# Swapping side chains in a nanobody against Mbur_0117

A surface that mixes oily and polar side chains poses a chemical trade-off. Covering hydrocarbon releases water and is usually favorable, but covering an amide or a charge has a cost unless the binder supplies a new partner. This site on Mbur_0117, an archaeal DNA-binding protein, presented such a mixture across its helices and a connecting loop.

Target sequence: MDDLEAIRQKRLAELQQQQSSPQNDAQAAYQQEQAQAERDEQVKAVLRQVMTPEARERLTRLRLSRKELVEQLESQLVMLAQNGRLQTKIDDEKLKVLLTQMQPQKRQTSITRM

Starting nanobody (VHH): QVQLQESGGGLVQPGGSLRLSCAASGFTSGIIVDSWVRQAPEKGLEWVSTIISVLGETYYKDSVKGRFTVSRDNAKNTLYLQMNSLKPEDAAQYYCARETFERRGGRVHPVDLRGQGTQVTVSS

Numbering ran sequentially along each chain, with no antibody scheme applied. A script chose the swaps, and each design was made from the running best and compared with it. All structures were modeled, and every verdict on binding was predicted from them rather than measured.

## G30D/E57L

The swaps G30D/E57L were predicted to impair binding. In CDR1, G30 had only grazed the target, while E57 in CDR2 had hydrogen-bonded to target T88 and formed a salt bridge with target K94. The design had no reliable pose, and neither swap could be singled out. The starting nanobody remained the running best.

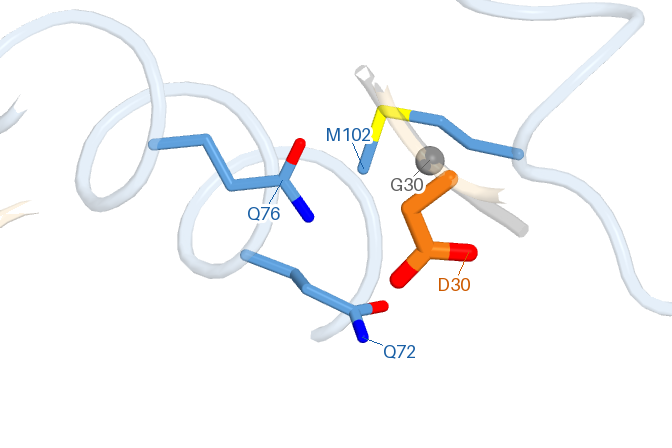
G30D laid onto the earlier pose, with the old side chain gray, the new one orange, and target Q72, Q76 and M102 blue. These views use one predicted model apiece and draw its polar contacts as dashes; the text counts only contacts that most of the models share.

## E99F

E99F, in CDR3, was predicted to improve binding and became the running best. Glutamate had formed a salt bridge with target R85, whereas phenylalanine packed against target L80 and R85. The pose shifted, adding a backbone hydrogen bond between binder S29 and target Q76 and bringing binder I31 against target L77. Arginine offers a flat face and a hydrocarbon stem as well as a charge, so a ring may have suited this patch better than an acid.

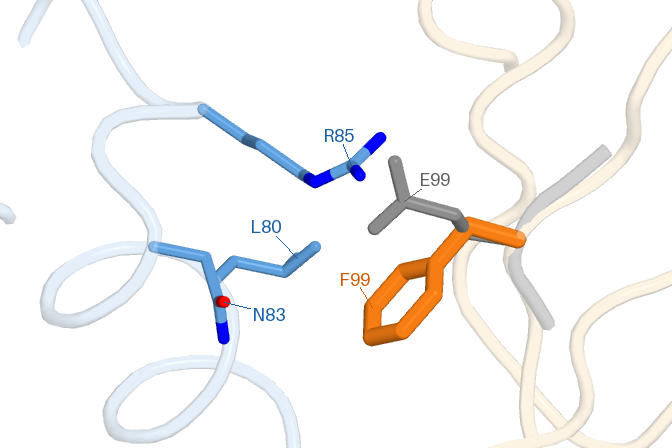
E99F beside target L80, N83 and R85.

## E57M

E57M left predicted binding about the same and was not kept. Methionine traded the hydrogen bond to target T88 for packing against target T88 and K94. The pose moved, and the contacts just gained by binder S29 and I31 disappeared, perhaps offsetting the new packing.

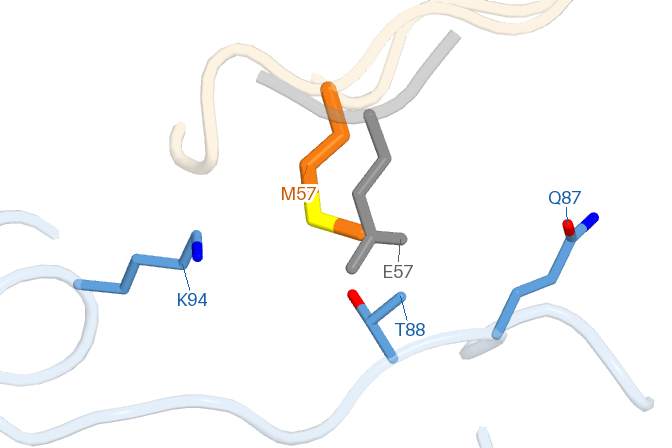
E57M with target Q87, T88 and K94.

## F99D

F99D was predicted to impair binding severely. The ring that had covered target L80 and R85 was gone, and the design could not be placed with confidence. Both acids tried here fared worse than phenylalanine, suggesting that nonpolar coverage mattered more than charge pairing.

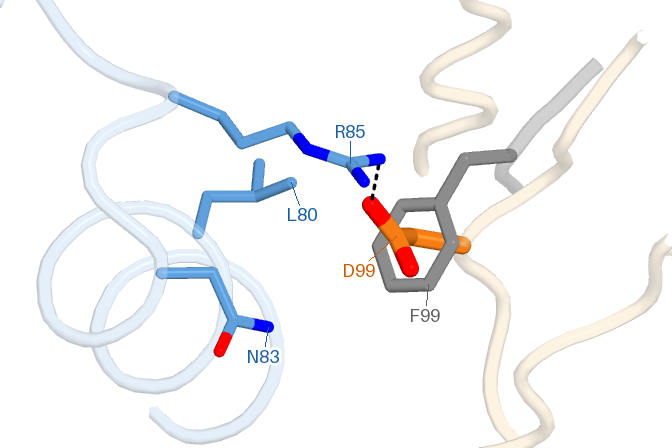
F99D near target L80, N83 and R85.

## L55N/Y59F

A large predicted impairment followed L55N/Y59F, both in CDR2. L55 had rested against target I90 and K94, and Y59 against target Q87. One swap made a nonpolar side chain polar, and the other removed a hydroxyl. Either could have contributed, and no dependable pose emerged.

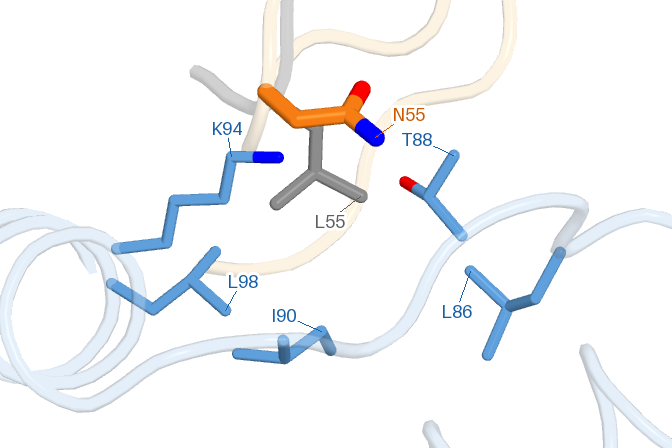
L55N overlaid on the earlier pose, among target L86, T88, I90, K94 and L98.

## E57Q/V108T

Predicted binding hardly changed with E57Q/V108T, and the running best stood. Glutamine preserved the hydrogen bond to target T88, which evidently needed no charge. In CDR3, V108 had packed against target Q72 and S75, which threonine only brushed.

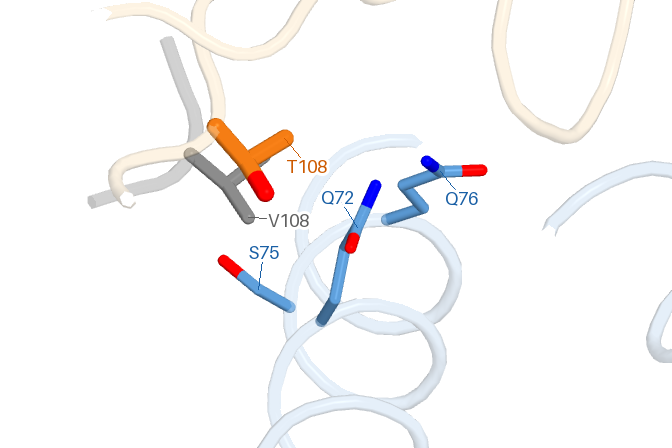
V108T alongside target Q72, S75 and Q76.

## I32F/I52D

Together, I32F/I52D were predicted to impair binding. I32 in CDR1 had made no lasting target contact, and I52 in CDR2 had scarcely reached target R85. Those sparse contacts did not explain the loss, and the new pose was uncertain.

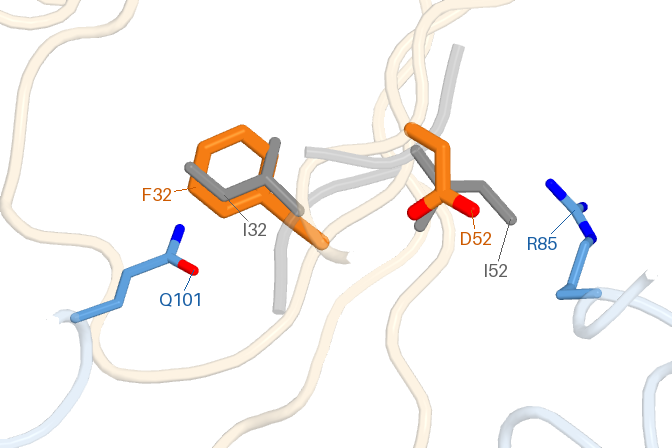
I32F/I52D with target R85 and Q101.

## L55K/R103A

L55K/R103A sharply impaired predicted binding. Lysine put a positive charge where leucine had met target I90 and K94, while alanine in CDR3 removed the side chain that had paired with target E68 and leaned on target Q72. Charge repulsion and the lost salt bridge were both plausible causes, but there was no trustworthy pose to inspect.

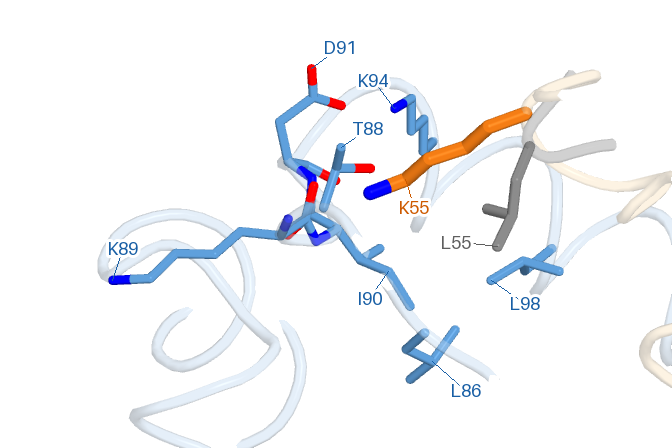
L55K laid onto the earlier pose, near target residues including I90, D91, K94 and L98.

## L55T

On its own, L55T was predicted to impair binding. No convincing pose resulted, but the shorter, more polar threonine probably could not reproduce leucine's packing against target I90 and K94. That reading also fitted the designs carrying asparagine or lysine here.

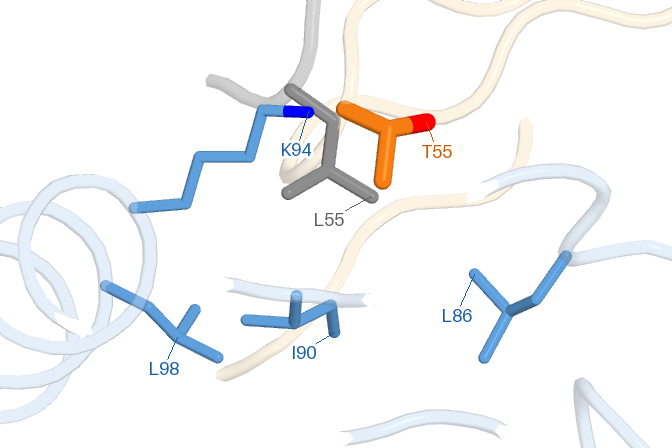
L55T among target L86, I90, K94 and L98.

## S29G

S29G, in CDR1, made little difference to predicted binding and was set aside. Serine had hydrogen-bonded to target Q72 and made a backbone hydrogen bond with target Q76, which glycine merely skimmed. The pose shifted, and binder R103 lost its salt bridge to target E68. These polar contacts therefore seemed dispensable.

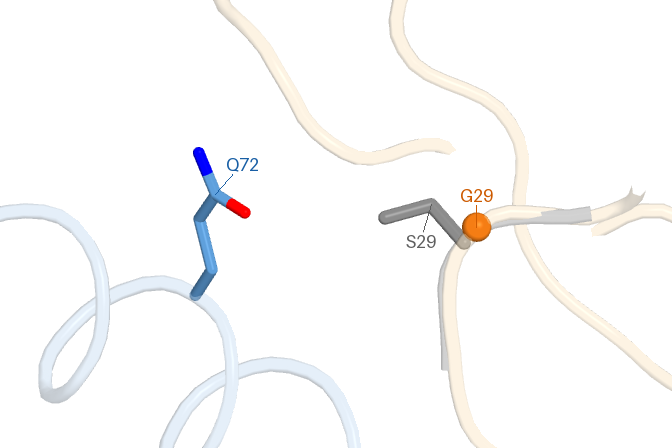
S29G next to target Q72.

## F101H

F101H, in CDR3, was predicted to impair binding, so the running best still carried only E99F. The phenyl ring had lain against target Q76, M79 and L80. Histidine is smaller and more polar, probably a poorer match for that largely oily patch, although its pose was unresolved.

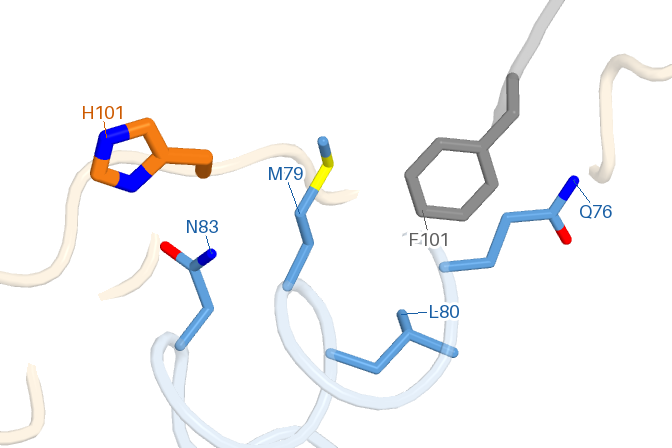
F101H placed on the earlier pose, with target Q76, M79, L80 and N83.

## V54S

Predicted binding improved with V54S in CDR2, and the swap was carried forward. Valine had packed against target V97, L98 and Q101, which serine touched only lightly. Elsewhere, binder P110 gained packing against target M79. The local contacts did not explain the gain, though a smaller residue may have let the nanobody settle better.

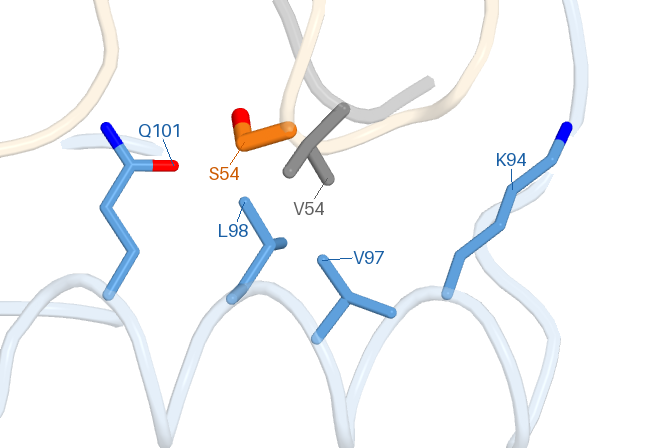
V54S facing target K94, V97, L98 and Q101.

## G56M

With G56M in CDR2, predicted binding stayed level, and the swap was not retained. Glycine had lacked a steady target contact, and methionine made only glancing contact with target K94, apparently too little to matter.

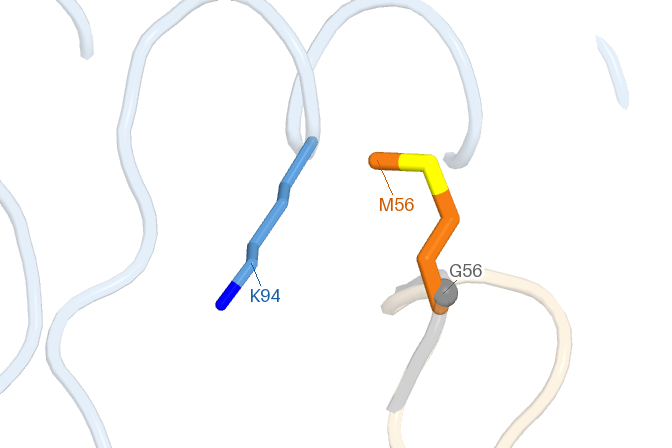
G56M near target K94.

## E57M/V108L

E57M/V108L was predicted to improve binding and became the running best. M57 replaced glutamate's hydrogen bond and salt bridge with packing against target T88, I90 and K94. L108 met target Q76, whereas valine had met target Q72. Binder Y59 gained hydrogen bonds to target T88 and the backbone of target Q87, and binder V33 packed against target R85, while binder R103 let go of target E68 and Q72.

E57M alone had been neutral, but that was before V54S, so the gain could not be assigned to either swap.

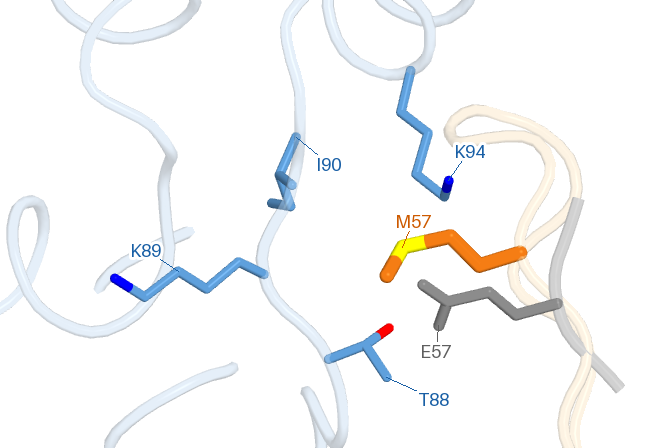
E57M with target T88, K89, I90 and K94.

## S54P/F101Y

S54P/F101Y was predicted to impair binding greatly. Proline packed against target L98 and Q101, but tyrosine kept only target M79 among the old ring's partners, and binder L108 lost its packing against target Q76. Proline's constrained backbone or tyrosine's added hydroxyl could have disturbed the fit.

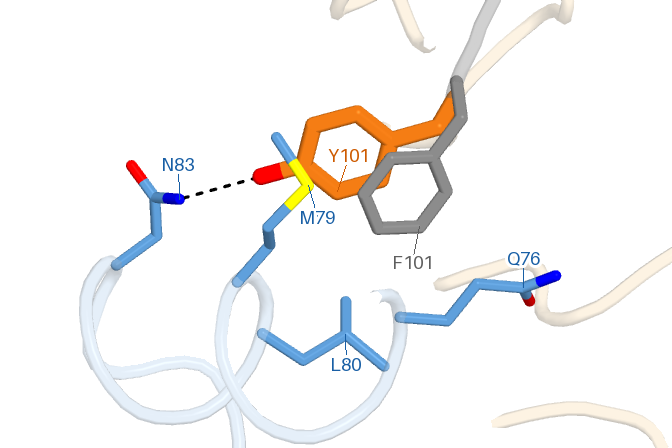
F101Y beside target Q76, M79, L80 and N83.

## Y59L

Y59L impaired predicted binding and was dropped. Tyrosine had both packed against and hydrogen-bonded to the target loop at Q87 and T88. Leucine hardly reached either, and binder M57 lost its packing against target T88. The ring's reach and its hydroxyl probably both helped hold this loop.

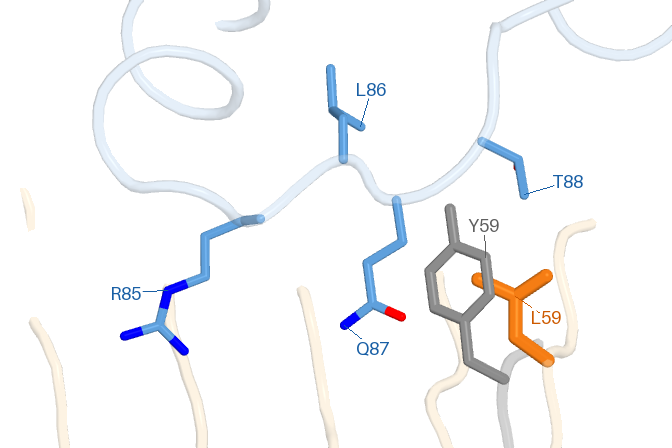
Y59L alongside target R85, L86, Q87 and T88.

## G56M/D112E

The pair G56M/D112E was predicted to improve binding, and both swaps were kept. Where glycine had grazed target K94, methionine now packed against target K94 and V97. In CDR3, E112 maintained aspartate's salt bridge to target R85 with a longer side chain. G56M had been neutral in an earlier background, so the gain might have reflected its new neighbor M57, the longer acid, or both.

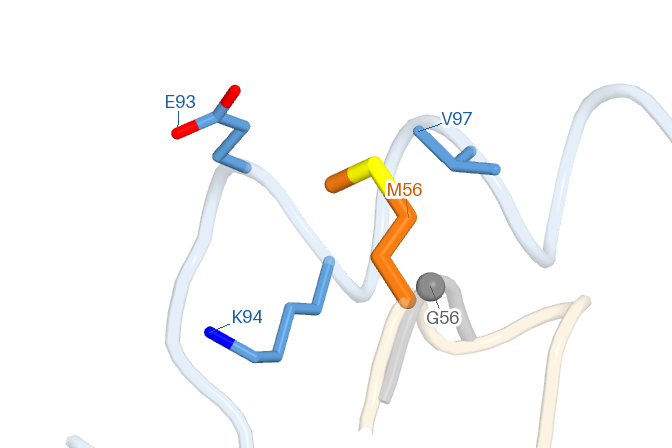
G56M with target E93, K94 and V97.

## The design carrying V54S/G56M/E57M/E99F/V108L/D112E

This last design was the best overall. It was predicted to bind far better than the starting nanobody, and its interface was modeled with confidence.

Final sequence: QVQLQESGGGLVQPGGSLRLSCAASGFTSGIIVDSWVRQAPEKGLEWVSTIISSLMMTYYKDSVKGRFTVSRDNAKNTLYLQMNSLKPEDAAQYYCARFTFERRGGRLHPVELRGQGTQVTVSS

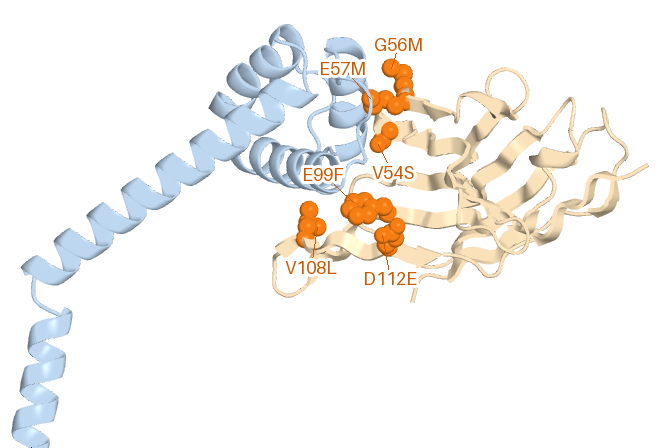
The whole final complex, with the target pale blue, the binder pale orange, and side chains that differ from the start as orange spheres.

## What the target wanted from a binder

The predictions favored nonpolar packing in two areas. In CDR3, phenylalanines at binder positions 99 and 101 covered target M79, L80 and their polar neighbors, supported by binder I31, L108 and P110. In CDR2, leucine at 55 and methionines at 56 and 57 covered the patch around target I90, K94 and V97. Even the target's charged R85 and K94 served as packing surfaces.

Around these areas, the predictions favored a small serine at binder position 54 and a tyrosine at 59 that hydrogen-bonded to the target loop. An acid at binder position 112 paired with target R85, though its removal was never tested.

The predictions argued against acids at binder position 99, polar or charged residues at 55, more polar rings at 101, and leucine at 59, with some of that evidence coming from paired swaps. A nearby opposite charge was not enough reason to choose a charged side chain.